# Antibody Fv variants against an Aureimonas BLUF domain protein

The starting design is an antibody Fv that sits across strands, a loop and a helical stretch of a BLUF domain-containing protein from Aureimonas.

Target sequence: MLIRLTYASLLAHDCGPTCINDIVALSAPANQSRGITGVLAVDGERVLQILEGPKEAVVQLYEHIRKDDRHHGVVELDRAIIKAPHFEAWGMVKRSMADAVMLSETL

Starting design: VH: QVELVQSGAEVKKPGESLKISCKGSGYTYTLYTIGWVRQAPGKGLEWMGEIFPKEDLIEYSPSFQGQVTISADKSISTAYLQWSSLKASDTAMYYCARGPWLLFYLDYWGQGTLVTVSS VL: DIALTQPASVSGSPGQSITISCTGTSSNIGRYNYVSWYQQHPGKAPKLMIYEVSKRASGVSNRFSGSKSGNTASLTISGLQAEDEADYYCSSGAGGFGTVVFGGGTKLTVL

Computed backbone of the complex, before any changes:
């Protein structure tokens, strides 16, 4: 069963580029092998991410992301069962915040 | 069409409480923030804070934190701005405005509620 | 919450171009590409003219344009008309999910 999960959060003040990548698991090969794809937008300290994939994999990843104390104010905006992934199979696509908000409202 | 309709003008005395309202229509209420903006007589715009009703997420300007309460009732698409004890310096026009969450702009504005606080 | 700095007033003649500046810091205008401009006629609510630095709101004339460089944003009004006489406010993202800060406002007079 495939799901799409959307969340937002605020990065800690001292979170640099490496910190961001670790929190959102951007460069984690295991996410690709689990079939997790989506959209990432980062704008200053603000993060919006859309995750698509097998329910168990997405939920497990989200719980890991949510518990990371290098960001705060984590808010789950949506969680829906989907029939097929909307995004490319080559992982996490970076988009502007405006594009990601628009995608989250139309998907 | 998107519309924000605010409650009518208020004349109050210092120390009184007040709750003013902003009702939205013509859009999916929970997908947009409602922000509150103060304009004292002859002065500029001041952002007071906002609410994202979907998650009851409220952000206040540091200048207004603890000074007012922002809330919403999603079931009637209405946001509120509330004072527990008004001061003469609260005399101003108060606007509500909506915007897409995360994008920092206010695309539709209410007509304003004039609040006058005098002894 | 530091206000953005705008000139108190600017003036121009019909048909001219004018520019209104809006100066912030690296924590607002310099950090986010979310500068907006609002027009307010006397006794009326503000109206969104420009968002995301340079995008015109629906129904806004292409005589209005926005830009930014570093910590300074600019609103340019070309072909100035009498009805452009109003107060103009900039705003910028300032943190959190949706915290913004306004400029002090600029009164545009059309002579």
């Amino acid at each position: 069963m495939l799901i799409r999960l959307t969340y937002a959060s605020l990065l800690a003040h001292d979170c640099g580029p490496t910190c961001i990548n670790d929190i959102v698991a951007l460069s984690a090969p295991a996410n690709q092998s689990r079939g997790i794809t989506g959209v990432l937008a980062v704008d200053g300290e603000r993060v919006l991410q859309i995750l698509e994939g097998p329910k168990e994999a997405v939920v497990q990843l989200y719980e890991h992301i949510r518990k990371d104390d290098r960001h705060h104010g984590v808010v789950e905006l949506d969680r829906a069962i989907i029939k097929a992934p909307h995004f490319e199979a080559w992982g996490m696509v970076k988009r502007s915040m405006a594009d990601a908000v628009m995608l989250s409202e139309t998907l | 069409q998107v519309e924000l309709v605010q409650s009518g003008a208020e004349v109050k005395k210092p120390g009184e409480s007040l709750k003013i309202s902003c009702k939205g229509s013509g859009y999916t209420y929970t997908l947009y923030t409602i922000g509150w903006v103060r304009q004292a007589p002859g002065k500029g715009l001041e952002w007071m804070g906002e609410i994202f009703p979907k998650e009851d997420l409220i952000e206040y300007s540091p200048s207004f934190q603890g000074q007012v309460t922002i809330s919403a009732d999603k079931s009637i698409s209405t946001a509120y701005l509330q004072w527990s004890s008004l001061k003469a310096s609260d005399t101003a026009m108060y606007y509500c405005a909506r915007g897409p969450w995360l994008l920092f702009y206010l695309d539709y504005w209410g007509q304003g509620t004039l609040v006058t606080v005098s002894s | 919450d530091i206000a953005l700095t705008q000139p108190a007033s600017v003036s121009g003649s019909p048909g001219q171009s004018i520019t209104i500046s809006c100066t912030g810091t690296s924590s607002n205008i310099g950090r986010y590409n979310y500068v907006s401009w609002y027009q307010q006629h006397p006794g009326k609510a503000p109206k969104l003219m420009i968002y995301e630095v340079s995008k015109r709101a629906s129904g806004v004339s292409n005589r209005f344009s926005g830009s930014k460089s570093g910590n300074t944003a600019s609103l340019t009004i070309s072909g100035l008309q009498a009805e452009d006489e109003a107060d103009y406010y900039c705003s910028s993202g300032a943190g959190g999910f949706g915290t913004v800060v306004f400029g002090g406002g600029t009164k545009l007079t059309v002579l």

All structures are predicted, and each outcome comes from comparing computed interface scores rather than from measurement. Binder residues carry H: or L: for the heavy or light chain, target residues have no prefix, and numbering is sequential along each chain.

In CDR-H3, H:W101 rests on A8 and L77, H:L102 and H:L103 reach the helix around M97 and V101, and H:F104 lies against R46. CDR-H2 meets the strand bearing V75 and L77. The light chain gathers around D43 and E45, while L:F97 covers A8, S9 and L10. Each design is made from and compared with the template, the best design so far.

## CDR-H1 and the target helix

H:Y29S gives a predicted gain over the starting design. The tyrosine has no stable target contact, whereas the serine hydrogen-bonds to E105 on the helix. H:L31 also settles against E105, while L:Y34 loses its hydrogen bond to the A98 backbone. A small hydroxyl side chain seems to suit the approach to this carboxylate. This design becomes the template.

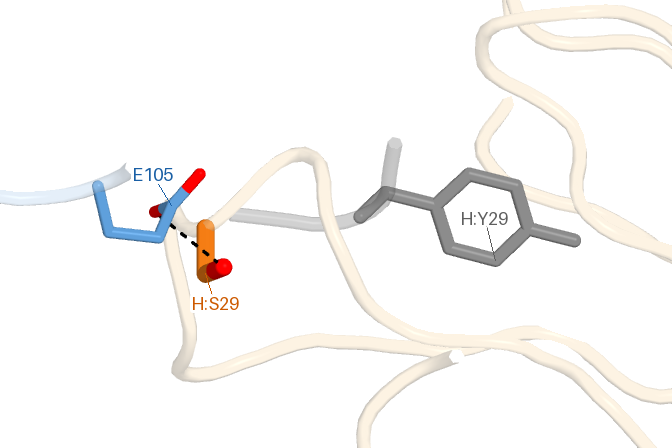
H:Y29S beside E105, with the old binder laid onto the new pose, the old side chain in gray, the new one in orange and the target in blue. These views use one predicted model apiece and draw its polar contacts as dashes; the text counts only contacts that most of the models share.

## CDR-H2 and CDR-L3 at V75 and E45

H:E55I/L:G96D is far inferior by the score. H:I55 touches V75 as the glutamate does, but the backbone hydrogen bond from L:G96 to E45 gives way to an aspartate close to that same acidic residue. The L:Y32 bond to E45 disappears, as does the packing of H:L57 on V75 and H:L102 on L48, although L:Y34 gains a hydrogen bond to D43. Charge repulsion is a plausible cause, but the pair does not isolate either mutation. Neither is kept.

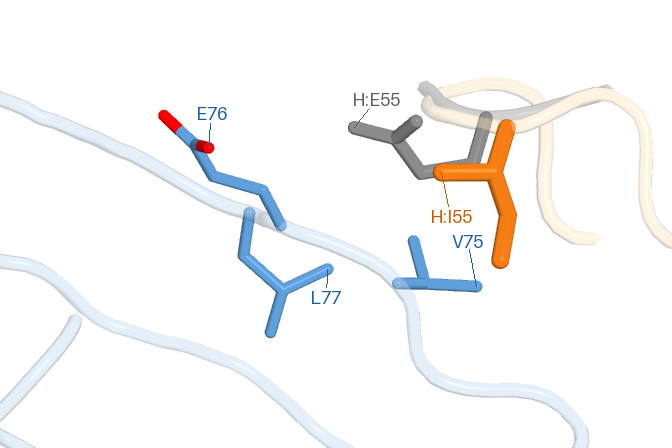
H:E55I with target residues V75, E76 and L77.

## CDR-H3 between strands and helix

A large predicted loss follows from H:L102T/L:Y34W. In the template, H:L102 nestles among L48, M97 and V101 with its backbone hydrogen-bonded to R46, and L:Y34 in CDR-L1 leans on D43. The mutant cannot be placed reliably on the target, so its contacts cannot show which mutation is responsible. The template stays.

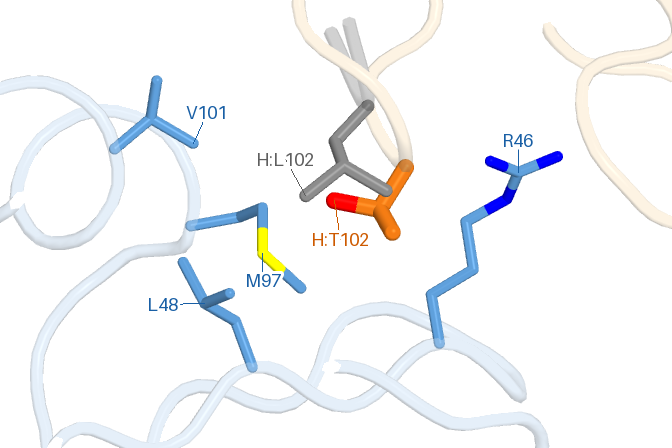
H:L102T with R46, L48, M97 and V101.

H:L102I, on its own, is far inferior to the template by the score. Isoleucine retains the R46 backbone bond and the contacts with M97 and V101, but no longer reaches L48, and the L:F97 backbone loses its own bond to R46. Since the two side chains are isomers, shape is the likely issue: branching next to the backbone may fit this site poorly.

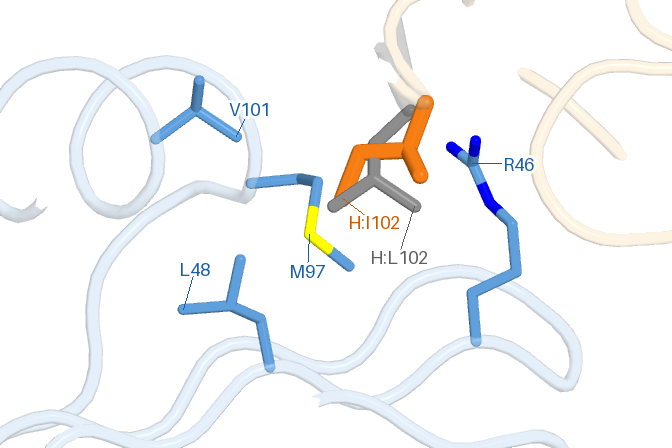
H:L102I among R46, L48, M97 and V101.

With H:L102W, the result is a large predicted loss. The leucine's fit against L48, M97 and V101 gives way to a pose too uncertain to interpret. The indole is probably too bulky for the space between strand and helix.

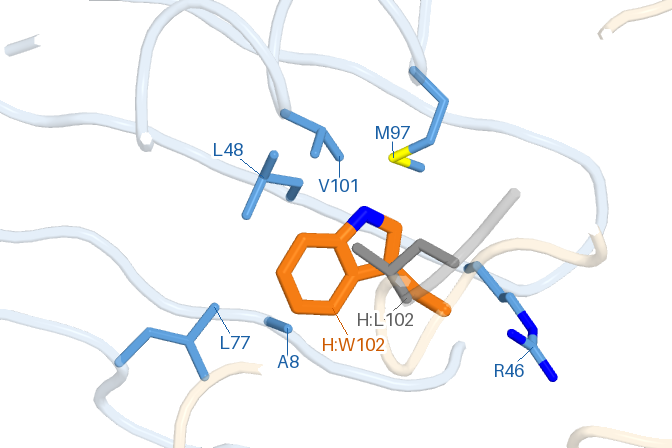
H:L102W with A8, R46, L48, L77, M97 and V101.

H:L102F also scores as far inferior. Again no dependable pose emerges to compare with the leucine's contacts. Phenylalanine is amply hydrophobic, which suggests that the size or rigidity of its ring is the obstacle. The template keeps H:L102.

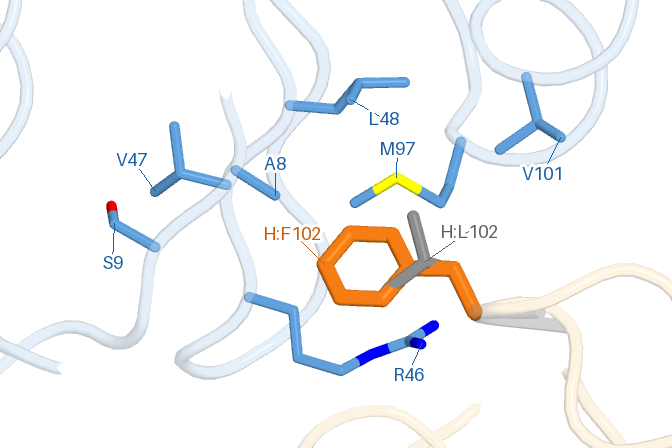
H:L102F and nearby target residues, including A8, R46, L48, M97 and V101.

## The CDR3 loops at E45 and L77

L:G96P brings a large predicted loss. The glycine in CDR-L3 hydrogen-bonds to E45 through its backbone, while the proline design has no trustworthy placement. Proline lacks an amide hydrogen and restricts backbone angles, and either could disrupt that bond. Together with the earlier aspartate design, this suggests little tolerance for a side chain here, and the glycine stays.

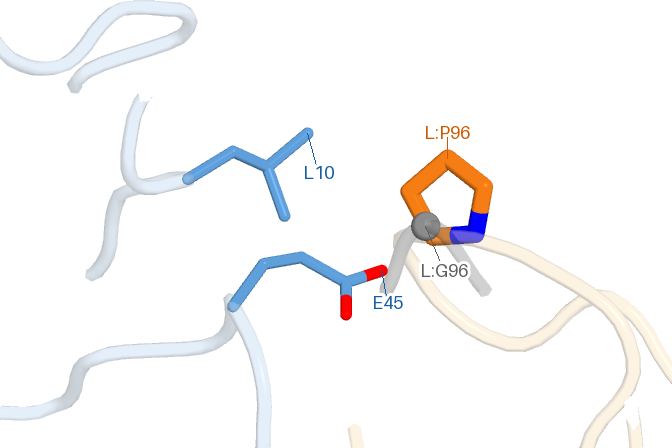
L:G96P with L10 and E45.

H:W101F is superior by the score. Tryptophan at this CDR-H3 position touches A8 and L77, and phenylalanine keeps only L77 in this model, so the contacts do not explain the gain. The smaller ring may simply sit more easily against the strands. The template now carries H:Y29S/H:W101F.

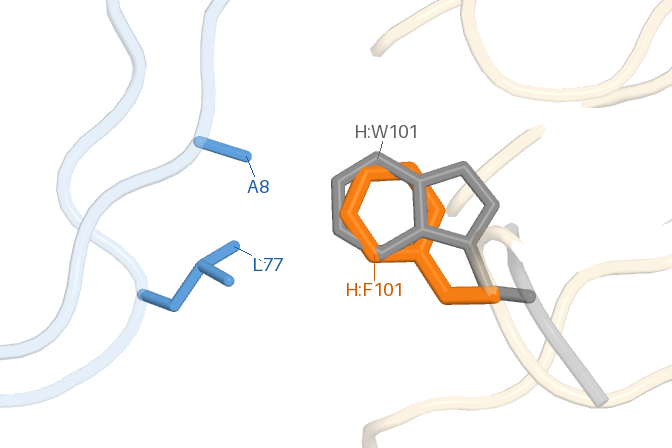
H:W101F beside A8 and L77.

## The CDR1 loops and the target's glutamates

L:R31Q leaves the score about level. The arginine's salt bridge to E45 is replaced by a glutamine that only grazes G44 and E45. The charge pair appears to add little, perhaps because L:Y32 and L:G96 already engage that glutamate. The template is unchanged.

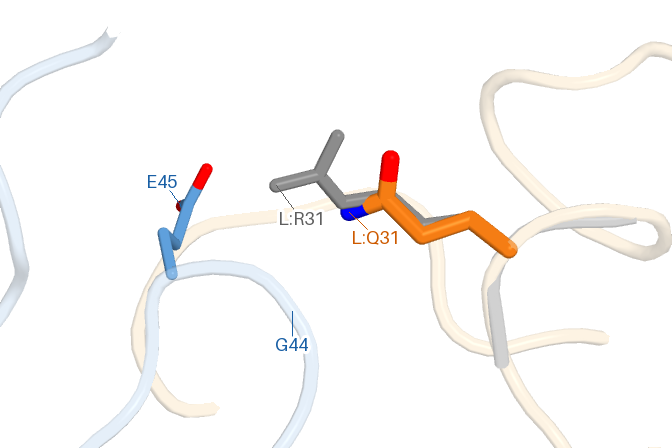
L:R31Q next to G44 and E45.

For H:S29D, the outcome is a predicted loss. The serine's hydrogen bond to E105 goes, and the aspartate finds no lasting partner. A carboxylate cannot replace the hydroxyl as a donor and is probably repelled by the glutamate, so serine's advantage looks chemical as well as steric. H:S29 remains.

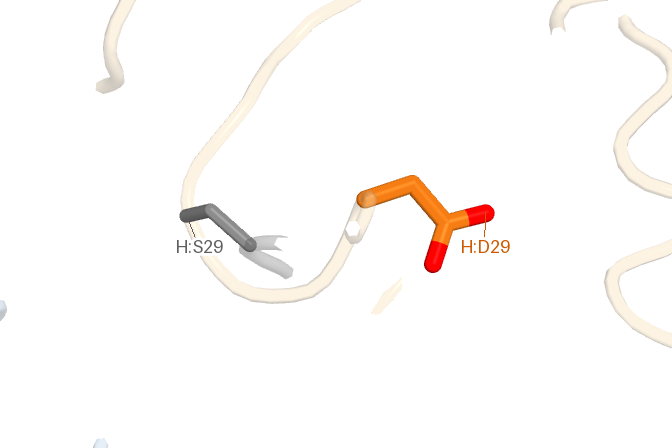
H:S29D, with the old binder laid onto the new pose and no target residue near enough to draw.

## The strand surface and the G44–E45 loop

H:F101M is inferior by the score and is not kept. Methionine contacts L77 just as phenylalanine does, and new contacts appear from H:L31 to S104 and from L:F97 to V75. These changes do not account for the loss. As phenylalanine outranks both tryptophan and methionine, a compact, flat ring may match this surface best.

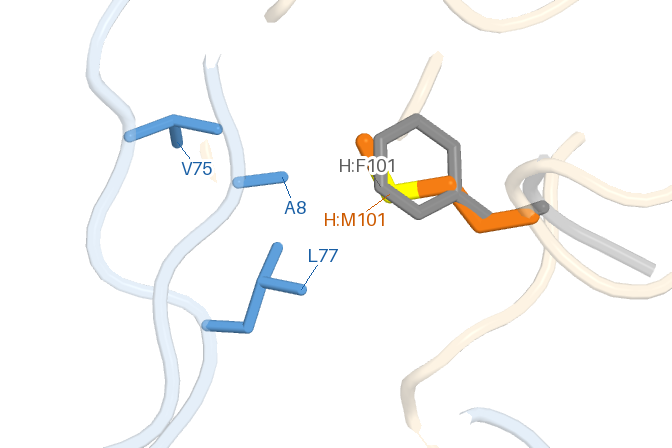
H:F101M with A8, V75 and L77.

L:R31G produces no appreciable predicted change. Removing the side chain removes the E45 salt bridge and leaves the position without a persistent target contact. This strengthens the inference that the bridge is dispensable, though the template retains arginine.

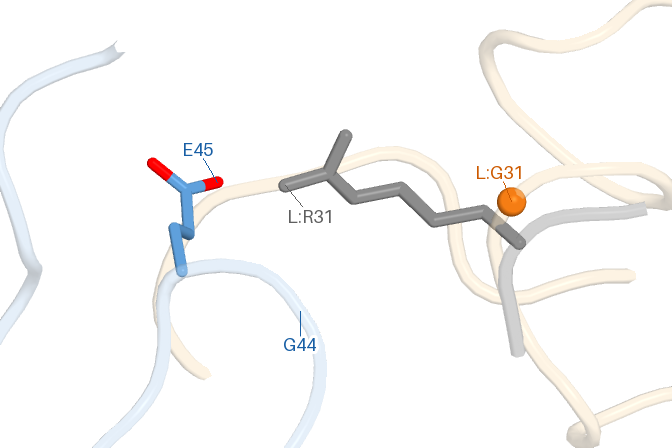
L:R31G with G44 and E45.

L:F97Y roughly ties with the template. Tyrosine preserves the packing along A8, S9 and L10 and the backbone bond to R46, and adds hydrogen bonds to the backbone of A8, S9 and G73. Those bonds may only repay the cost of taking the hydroxyl out of water. The mutation is not carried forward.

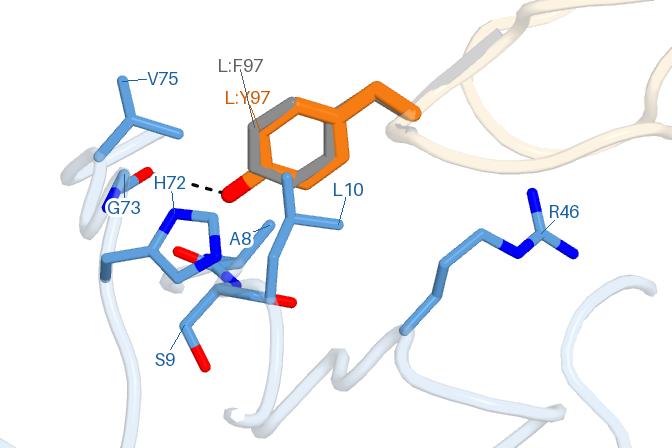
L:F97Y with A8, S9, L10, R46, H72, G73 and V75.

## Around E45 and R46

H:F104Y is essentially neutral by the score. Either ring at this CDR-H3 position lies against R46, and tyrosine also hydrogen-bonds to it. Meanwhile the bond from the L:F97 backbone to R46 is lost, so the changes may cancel. H:F104 stays.

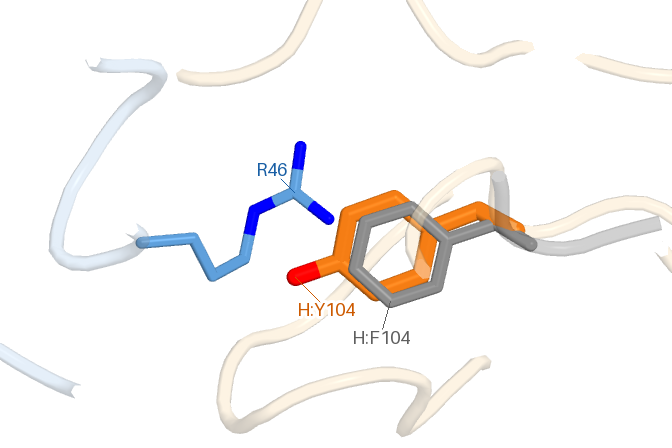
H:F104Y against R46.

Neither a clear predicted gain nor a loss comes from L:R31H. Histidine offers E45 a hydrogen bond in place of the salt bridge. With arginine, glutamine, glycine and histidine all ranking alike, this position appears permissive, and the template stands.

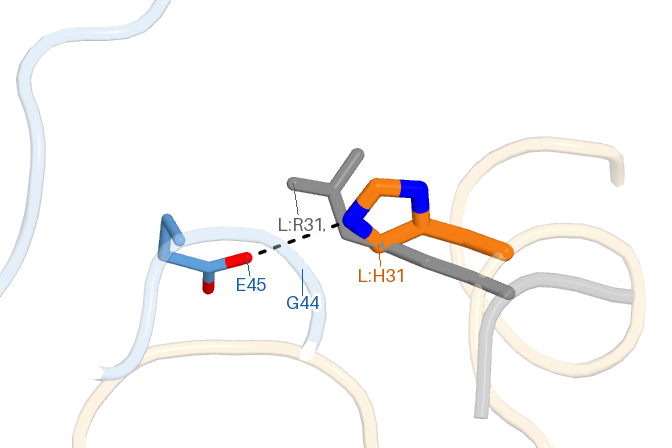
L:R31H beside G44 and E45.

H:L102M scores on a par with the template. Methionine holds on to L48, M97 and the backbone bond to R46, and trades the V101 contact for packing against A8 and R46. Elsewhere, H:L31 gains contact with S104. A flexible chain with no branch near the backbone can apparently adapt where isoleucine and the aromatic rings cannot. Leucine is retained.

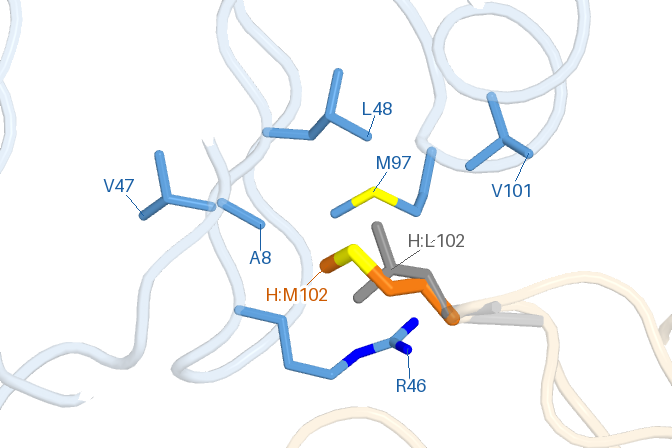
H:L102M among A8, R46, V47, L48, M97 and V101.

## CDR-H1 and CDR-H3 along the helix

H:L31R/H:P100R yields a predicted gain. H:L31 touches only E105, whereas H:R31 lies against both L77 and E105 and hydrogen-bonds to S104. H:P100 has no consistent contact, whereas H:R100 runs along V101 and M102 and forms a salt bridge with E105. L:Y34 regains its bond to the A98 backbone, and H:L103 loses M97. Arginine's long aliphatic stem and charged tip plausibly suit a helix with hydrophobic residues beside an acid, but neither mutation can be credited separately. Both enter the template.

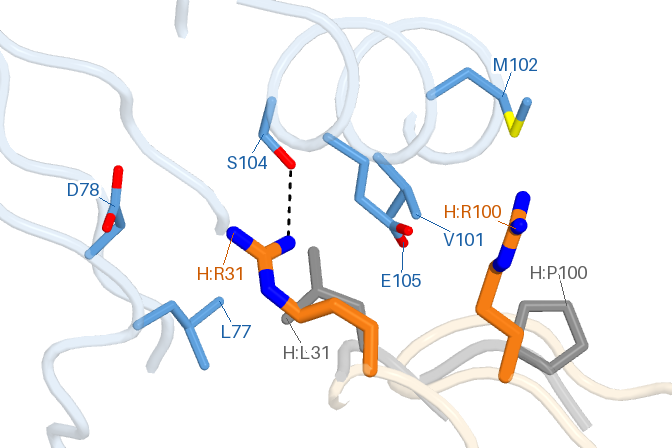
H:L31R/H:P100R with L77, D78, V101, M102, S104 and E105.

## The whole interface

The best design overall is H:Y29S/H:L31R/H:P100R/H:W101F. It is far superior to the starting design by the score, and its interface is predicted with confidence.

Final design: VH: QVELVQSGAEVKKPGESLKISCKGSGYTSTRYTIGWVRQAPGKGLEWMGEIFPKEDLIEYSPSFQGQVTISADKSISTAYLQWSSLKASDTAMYYCARGRFLLFYLDYWGQGTLVTVSS VL: DIALTQPASVSGSPGQSITISCTGTSSNIGRYNYVSWYQQHPGKAPKLMIYEVSKRASGVSNRFSGSKSGNTASLTISGLQAEDEADYYCSSGAGGFGTVVFGGGTKLTVL

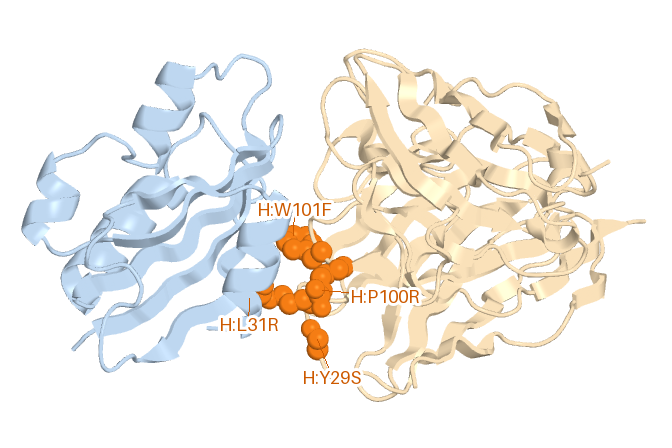
The whole final complex, with the target in pale blue, the binder in pale orange and the side chains that differ from the start as orange spheres.

The predictions favor a closely fitted hydrophobic center in CDR-H3. Position H:102 needs leucine or methionine against L48 and M97, and H:101 does best with phenylalanine, which in the final model meets A8, V75 and L77. Toward S104 and E105, they favor hydrogen-bond donors and positive charge: serine at H:29, and arginines at H:31 and H:100 taken together.

On the light chain, the favored arrangement keeps glycine at L:96 for its backbone bond to E45. Phenylalanine and tyrosine serve about equally at L:97 and at H:104, and L:31 accepts varied side chains, so an extra polar bond does not by itself promise a predicted gain.

The changes to avoid are β-branched or aromatic residues at H:102, proline at L:96, and an acidic residue at H:29 near E105. Aspartate at L:96 near E45 is also suspect, although it is tested only alongside another mutation.